Researcher: The target is dihydrodipicolinate reductase from Gemmobacter, possibly one domain of it. Its sequence is: MRIVRHATRPALTALVALLPGAAWAEDRPALSAEAFEALTEGRIMDHFEAGGRYGAEEYLPGRRVIWQDAEGCMTGRWFEAGGLICFVYDGQEGSWCWTYHPDAEGLTARLDGDPAARPILLRPSALPLSCPQESPLS
The starting binder is a minibinder of 87 residues: MSFKEVSNKINLLFVSFYAKAQEITNYEEFKKEVKEFYKKLKELLKELDKKPIKNEQDRRVIASLKKIKKFLEKEFKKQGEELKKKQ

Computed backbone of the complex, before any changes:
């Protein structure tokens, strides 16, 4: 955990502070589970990483989700655990846990709530998912 | 604009204002900003009401927007009371 040493000394912090915009792209406070539910339910959110859009997720009532990427669609659900928003998908092992932070155009997600994790950007989608018809009934 | 485009604008208004409200520490500023938020929301809801509802997804979107609006009303009332006490 040597990486947790804070650069509290002015010389290093001052150089970072001279980079407007990029130096101050800190996340806003993470959403509670209730706020995340309220701000996502009924939406399809495109997911962007450094390489571009890689999938979309539809947020349904009852904390249910449908994930779509190049390989197809998966149904799943999310729940709150330890201050994180965690997803499980039908037919998949394990879970993925995140913090979600409002930004100017939607949400920023951080894996395991790590502020140093690569950001995943969530943006409202203009397109419906192309999944089985039964999904809209949930 | 389509139904979906208008509803997405409302969602972005919800997200962006929720974020902005968390930074407001002055009660009079908070009241002003909430009033402006409701004015914008009213205009977008009027536009949304003009759009035809075509399918079940549209109905779920409307239901969800109502839930979000109620959630935000509760949060803003709570924050307003807290800011008022700190004056």
């Amino acid at each position: 955990m040597r990486i947790v040493r804070h650069a509290t000394r002015p010389a290093l912090t001052a150089l970072v502070a001279l980079l407007p915009g990029a130096a101050w792209a800190e996340d806003r406070p993470a959403l509670s589970a209730e706020a995340f539910e309220a701000l996502t339910e009924g939406r399809i959110m495109d997911h962007f990483e450094a390489g571009g859009r890689y999938g979309a997720e539809e947020y349904l009532p009852g904390r249910r989700v449908i994930w779509q990427d190049a390989e197809g669609c998966m149904t799943g659900r999310w729940f709150e655990a330890g201050g994180l928003i965690c997803f499980v998908y039908d037919g998949q092992e394990g879970s993925w846990c995140w913090t979600y932070h409002p930004d100017a155009e939607g949400l920023t997600a951080r894996l395991d709530g790590d502020p140093a994790a690569r950001p995943i950007l969530l943006r409202p989608s203009a397109l419906p998912l192309s999944c089985p018809q039964e999904s809209p009934l949930s | 604009m389509s139904f979906k485009e208008v509803s997405n604008k409302i969602n972005l208004l919800f997200v962006s204002f929720y974020a902005k409200a968390q930074e407001i520490t002055n009660y009079e500023e908070f009241k002003k900003e909430v009033k402006e938020f409701y004015k914008k929301l009213k205009e977008l809801l009027k536009e949304l009401d003009k759009k035809p509802i075509k399918n079940e997804q549209d109905r779920r979107v409307i239901a969800s927007l109502k839930k979000i609006k109620k959630f935000l009303e509760k949060e803003f009332k709570k924050q307003g009371e807290e800011l008022k006490k700190k004056q």
How does it sit on the target?

Modeller: Everything here, structures and outcomes alike, is computed; nothing has been measured. In the model, the binder lays helices 1 and 3 against the target. On helix 1, Ser7 and Asn8 hydrogen-bond to the target's Arg43, Leu12 rests on Glu105 and Pro124, Val15 and Tyr18 cover Leu39, and Glu23 forms a salt bridge with Arg28. On helix 3, Lys67 pairs with Glu41, while Ile68 and Phe71 lie against Ala38. So the surface offers both greasy patches and charged residues.

Researcher: Take binder Val61, on helix 3, which only grazes the target's Gly42 and Arg43. Is Val61 to Glu predicted to strengthen how the binder holds onto the target?

Modeller: No, predicted binding stays roughly where it was, and the working design is unchanged. Glu61 grazes the same two residues. Ser64 gains a hydrogen bond to the backbone of Glu41 and Ile68 reaches Leu39, yet the prediction hardly moves. An acid near Arg43 is reasonable chemistry, but here the contact is probably too loose to matter.

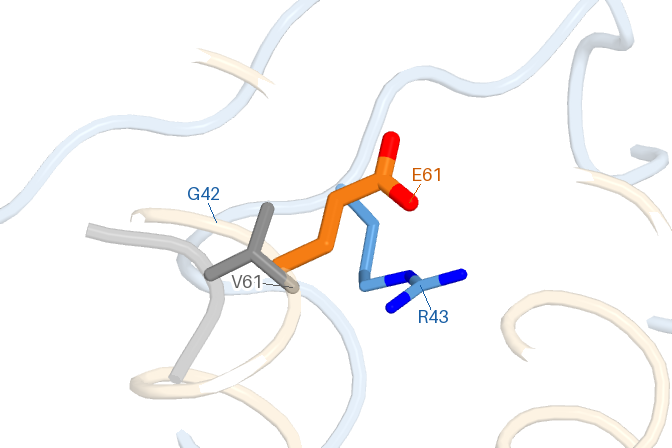
Close-up of Val61 to Glu, with the old side chain in gray, the new one in orange and target residues Gly42 and Arg43 in blue. In every panel, a dashed line is a polar contact in that particular model; the discussion ignores those that don't recur across predictions.

Researcher: Next is Lys67 on helix 3, which makes a salt bridge with the target's Glu41. Tell me whether the Lys67 to Glu variant is expected to gain or lose affinity.

Modeller: It is predicted to lose affinity, by a large margin, so Lys67 stays. Glu67 keeps no steady contact with the target. Ser64 picks up a hydrogen bond to the backbone of Glu41, but that doesn't make up for it. The likely reason is charge: an attractive pair becomes two acids facing each other.

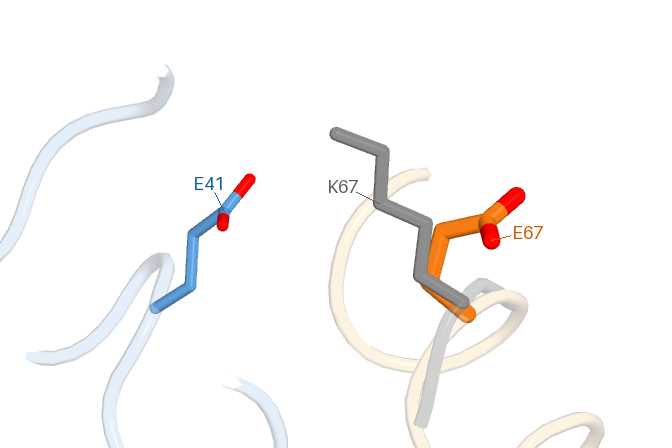
Close-up of Lys67 to Glu, with target residue Glu41.

Researcher: Leu12 on helix 1 rests on the target's Glu105 and Pro124. Does Leu12 to Phe weaken the predicted interaction?

Modeller: Yes, the model has it much weaker, and Leu12 is kept. The prediction doesn't settle on a reliable placement for this candidate, so its new contacts can't be read. Phe is also greasy, so lost hydrophobicity is an unlikely cause; its larger ring may simply not fit where Leu does.

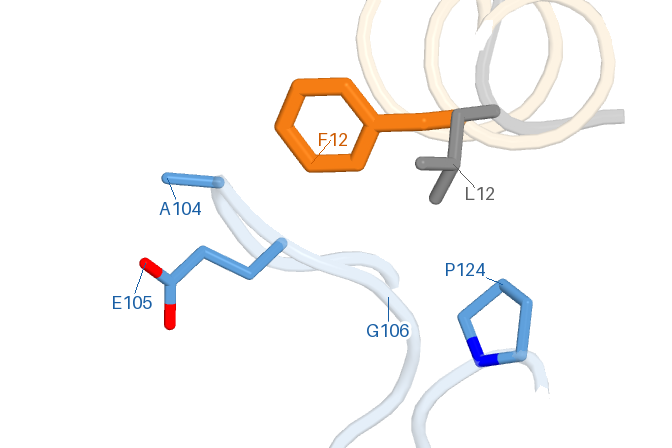
Close-up of Leu12 to Phe, with target residues Ala104, Glu105, Gly106 and Pro124.

Researcher: Asn8 on helix 1 hydrogen-bonds to Arg43 and to the backbone of Ser125, and lies against Pro124. Would Asn8 to Tyr be expected to weaken or strengthen the binder's grip?

Modeller: Weaken it, and by a lot, according to the prediction. The working design keeps Asn8. Again there is no trustworthy placement to inspect. A plausible reading is that Tyr is too bulky for a spot where a small polar side chain serves several target residues at once.

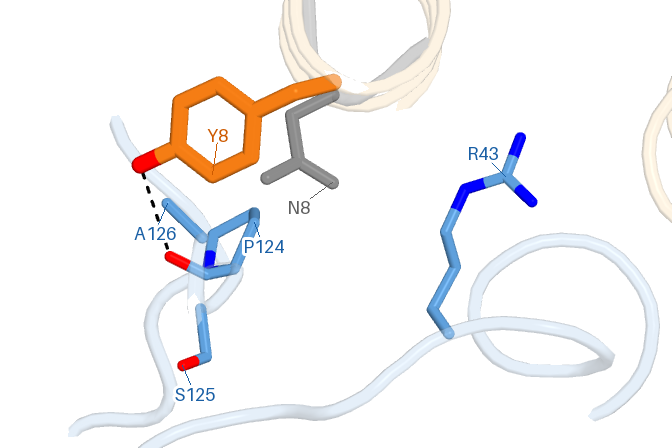
Close-up of Asn8 to Tyr, with target residues Arg43, Pro124, Ser125 and Ala126.

Researcher: Leu65, on helix 3, has only a marginal contact with the target's Arg43. Does Leu65 to Tyr do anything to predicted binding at all?

Modeller: Yes, it is predicted to weaken it, plainly though not drastically, so Leu65 stays. Tyr65 still only skims Arg43. Elsewhere, Asn11 now hydrogen-bonds to Arg43, Gln57 reaches Ile44 and Arg60 pairs with Glu58, but Ser7 and Asn8 lose their hydrogen bonds to Arg43. The larger side chain may disturb that neighbouring network.

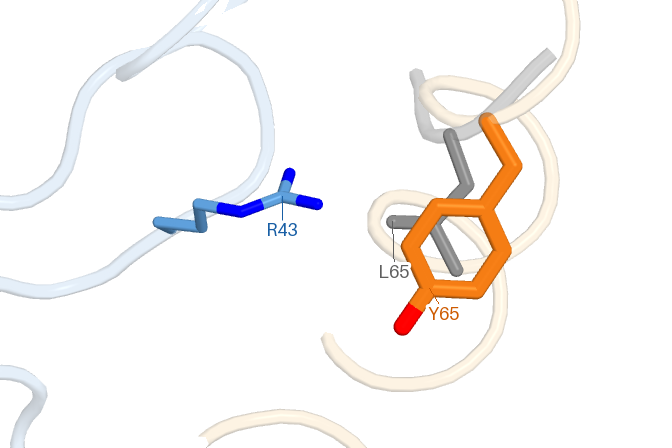
Close-up of Leu65 to Tyr, with target residue Arg43.

Researcher: Ser7 on helix 1 meets Arg43 with hydrogen bonds from both its backbone and its side chain. Is Ser7 to Arg predicted to strengthen binding?

Modeller: No, predicted binding gets much weaker, and Ser7 remains. The model gives no dependable pose, so the contacts can't be compared. Charge is the simplest explanation: a second arginine is being brought up to Arg43, and like charges repel.

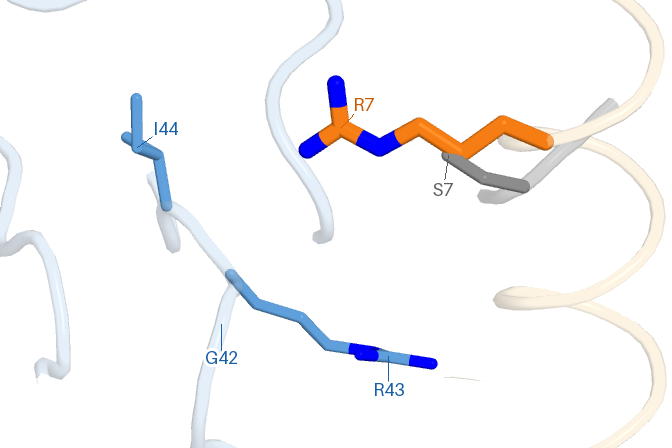
Close-up of Ser7 to Arg, with target residues Gly42, Arg43 and Ile44.

Researcher: Gln57 on helix 3 lightly touches the target's Ile44 and Glu58. Does the Gln57 to His variant gain or lose affinity in the prediction?

Modeller: Neither; predicted affinity is about the same, and the working design stands. His57 still brushes Glu58 but no longer Ile44. Lys74 gains a salt bridge with Glu34, without a visible benefit. Swapping one slight polar contact for another probably changes little.

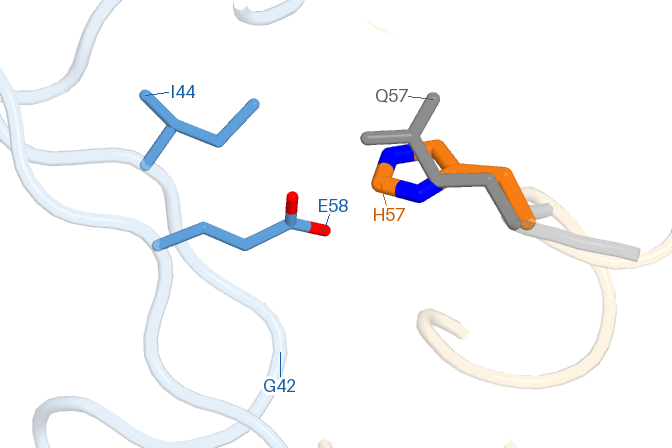
Close-up of Gln57 to His, with target residues Gly42, Ile44 and Glu58.

Researcher: Ala19 on helix 1 sits against the target's Arg28 and Pro102. Is Ala19 to Gly expected to weaken the interaction?

Modeller: No, the interaction is predicted to tighten, by a clear margin. The mutation is carried forward, so the working design now has Gly19. Gly19 itself touches Arg28 and Pro102 less. Around it, Val15 reaches Leu107, Glu23 lies against Arg28 and Ser64 hydrogen-bonds to the backbone of Glu41, while Leu12 loses Pro124. Removing a methyl group may let the helix sit better, though the contacts don't prove it.

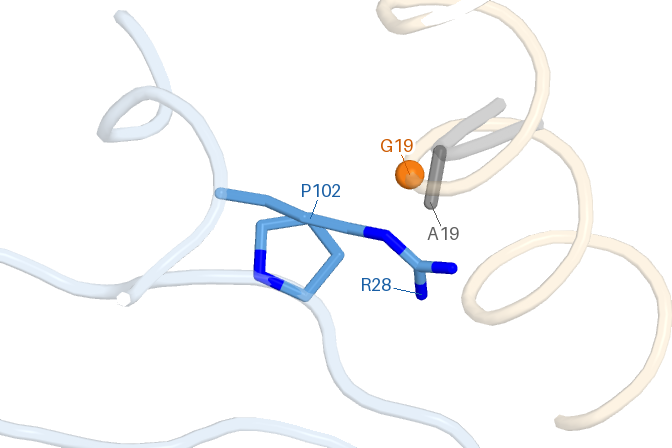
Close-up of Ala19 to Gly, with target residues Arg28 and Pro102.

Researcher: With Gly19 in place, Gln22 on helix 1 just brushes the target's Pro29 and Pro102. Would Gln22 to Lys weaken or strengthen the predicted grip?

Modeller: Neither; the grip is predicted to be essentially unchanged, and Gln22 stays. Lys22 has no steady contact with the target. Little was held there, so little is lost.

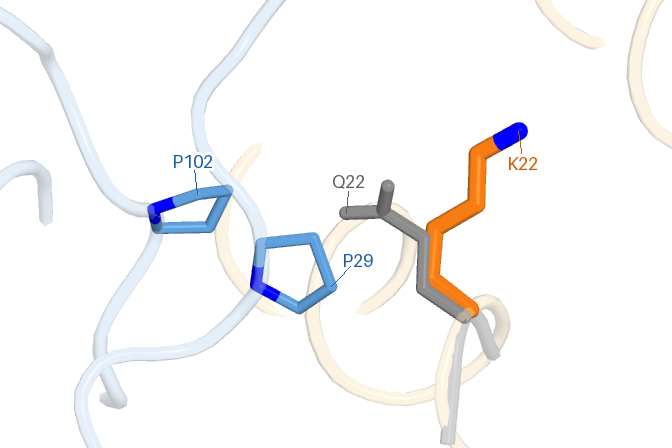
Close-up of Gln22 to Lys, with target residues Pro29 and Pro102.

Researcher: Ser64 on helix 3 hydrogen-bonds to the backbone of the target's Glu41. Does Ser64 to Arg do anything to predicted binding?

Modeller: Yes, it is predicted to weaken it severely, so Ser64 is kept. This happens even though Arg64 forms a salt bridge with Glu41 and lies against Gly42. Meanwhile Ser7 and Asn8 lose their hydrogen bonds to Arg43, and Asn8 leaves Pro124. The long side chain probably gains its own contact at the expense of the helix 1 contacts.

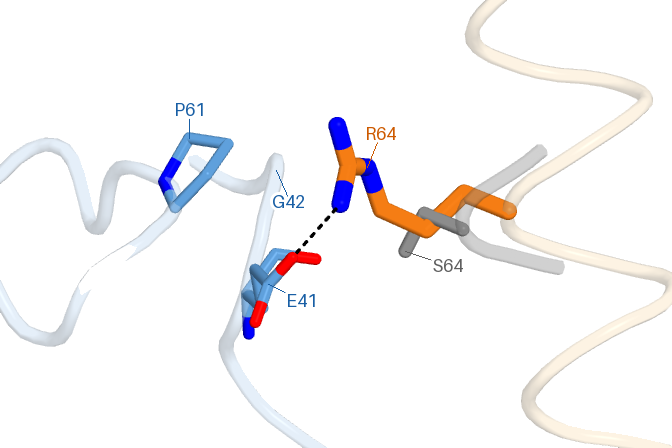
Close-up of Ser64 to Arg, with target residues Glu41, Gly42 and Pro61.

Researcher: Let's return to Val61 to Glu, this time alongside Gly19. Val61 still only grazes Gly42 and Arg43. Is the mutation now predicted to strengthen binding?

Modeller: Yes, it is predicted to strengthen binding by a large margin, and Glu61 joins Gly19 in the working design. Glu61 again merely grazes Gly42 and Arg43. Elsewhere, the backbone of Ser16 hydrogen-bonds to Arg28, and Ile68 moves from Ala38 to Leu39. An acid near Arg43 suits the charge, but the same change was neutral with Ala19, so the benefit seems to depend on context. The contacts don't fully explain it.

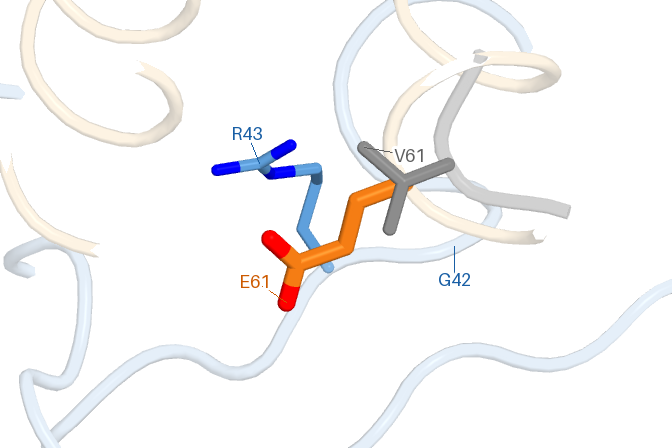
Close-up of Val61 to Glu in the design carrying Gly19, with target residues Gly42 and Arg43.

Researcher: In this design Gln57 skims the target's Gly42 and Glu58. Tell me whether Gln57 to Arg is expected to gain or lose affinity.

Modeller: Neither; predicted affinity is about the same, and Gln57 stays. Arg57 does form a salt bridge with Glu58, as opposite charges should. However, Lys4 now sits close to Arg43, an unfavourable pairing that may offset the gain.

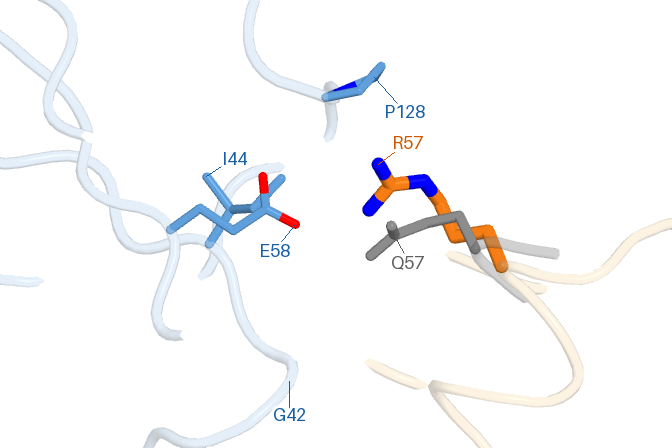
Close-up of Gln57 to Arg, with target residues Gly42, Ile44, Glu58 and Pro128.

Researcher: Leu65 still has only a faint contact with Arg43. Does Leu65 to Lys weaken the predicted interaction?

Modeller: Yes, it is predicted to weaken it greatly, and Leu65 remains. Lys65 finds no steady contact. Asn11 hydrogen-bonds to Arg43 but gives up the backbone of Leu39, and Ser7 and Asn8 lose their hydrogen bonds to Arg43. New contacts from Arg60 to Glu58 and from Glu61 to Arg43 don't compensate. Repulsion between Lys65 and Arg43 is the likely problem.

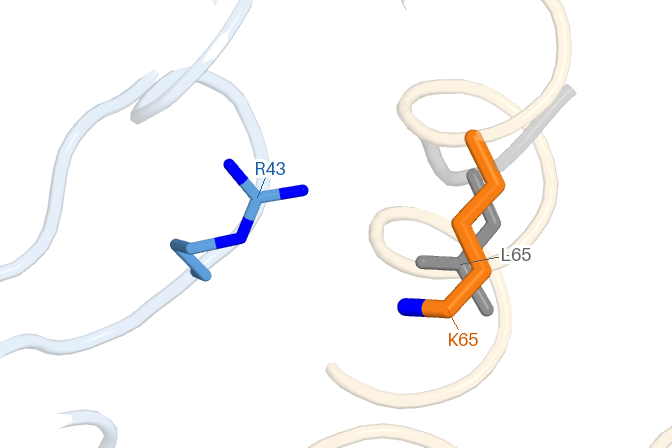
Close-up of Leu65 to Lys, with target residue Arg43.

Researcher: Asn11 on helix 1 hydrogen-bonds to the backbone of the target's Leu39 and lies against Arg43. Would Asn11 to Phe weaken or strengthen the predicted grip?

Modeller: Strengthen it, by a clear margin in the prediction. Phe11 is carried forward with Gly19 and Glu61. It covers Arg43, Met45 and Pro124, while the hydrogen bond to Leu39 goes and Tyr18 loses its contact with Leu39. A broad aromatic surface over Met45 and Pro124 probably outweighs the lost polar contact.

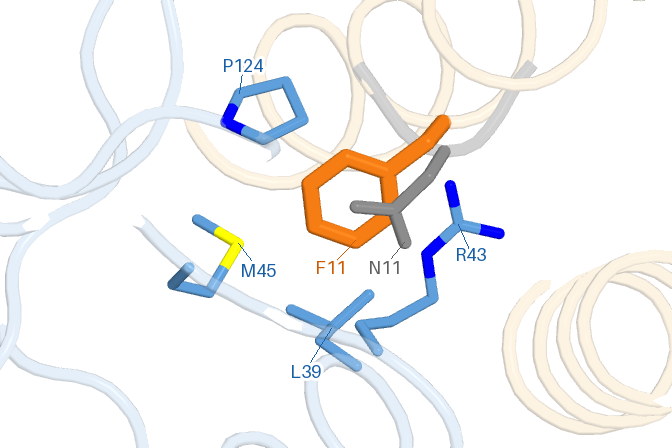
Close-up of Asn11 to Phe, with target residues Leu39, Arg43, Met45 and Pro124.

Researcher: Val15 on helix 1 now lies against the target's Leu39, Pro102, Gly106 and Leu107. Does Val15 to Leu do anything to predicted binding?

Modeller: Not really; it is predicted to be neutral, and Val15 stays. Leu15 keeps Leu39, Gly106 and Leu107 but not Pro102. Tyr18 and Phe71 gain Leu39, while Ser16 loses Ala104. One greasy side chain replaces another, and the small gains and losses seem to balance.

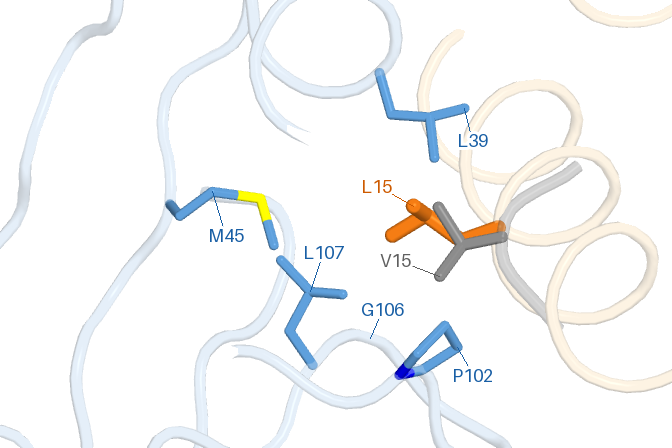
Close-up of Val15 to Leu, with target residues Leu39, Met45, Pro102, Gly106 and Leu107.

Researcher: Lys70 on helix 3 has no steady contact with the target. Is Lys70 to Ala predicted to strengthen binding?

Modeller: No, predicted binding stays roughly where it was, and Lys70 is retained. Ala70 makes no steady contact either, which fits a position that faces away from the interface.

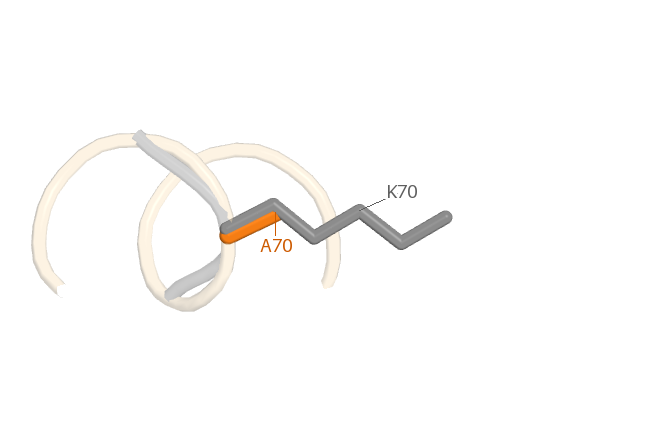
Close-up of Lys70 to Ala, with no target residue close enough to be drawn.

Researcher: Leu65 once more, still barely reaching Arg43. Does the Leu65 to Asp variant gain or lose affinity in the prediction?

Modeller: Neither; predicted affinity is about the same, so Leu65 stays. Asp65 does form a salt bridge with Arg43, and Gln57 and Arg60 gain contacts with Gly42, Ile44 and Glu58. But Asn8 loses its hydrogen bonds to Arg43 and to the backbone of Ser125, and Ser64 leaves Gly42. The new charge pair is probably paid for by those losses.

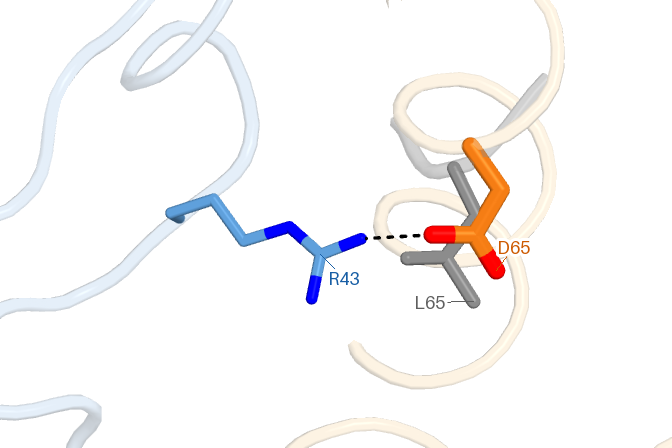
Close-up of Leu65 to Asp, with target residue Arg43.

Researcher: That was the last candidate. Which design stands at the end?

Modeller: The one carrying Ala19 to Gly, Val61 to Glu and Asn11 to Phe, predicted to bind far better than the start. Its sequence is: MSFKEVSNKIFLLFVSFYGKAQEITNYEEFKKEVKEFYKKLKELLKELDKKPIKNEQDRREIASLKKIKKFLEKEFKKQGEELKKKQ

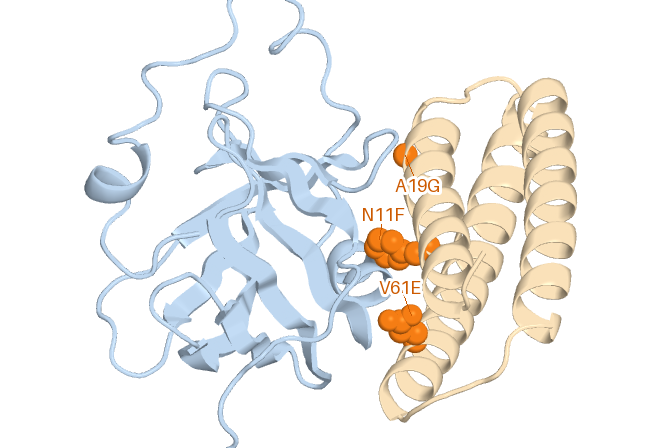
The whole final complex, with the target in pale blue, the binder in pale orange and the side chains that differ from the start as orange spheres.

Researcher: So what does this target want from a binder?

Modeller: The predictions favor a greasy strip on helix 1 and well-placed charge on helix 3. Position 11 favors an aromatic over Met45 and Pro124. Position 12 favors Leu over Phe, and position 15 accepts Val or Leu. Position 8 favors a small polar Asn over Tyr, and position 19 favors Gly over Ala.

On helix 3, position 67 needs a positive charge facing Glu41, and position 64 favors a small Ser, since Arg does badly there despite its salt bridge. Glu at 61 helps alongside Gly19 but not with Ala19.

Researcher: And what should be avoided?

Modeller: Chiefly, added positive charge near Arg43: Arg at 7 and Lys at 65 both fare much worse. Position 65 also disfavors Tyr, while Asp merely matches Leu. A new salt bridge isn't enough if it costs contacts nearby. The changes tried at 22, 57 and 70 make little difference. Tyr18, Glu23, Ile68 and Phe71 touch the target in the final model but were never varied, so their importance is inferred from contacts alone.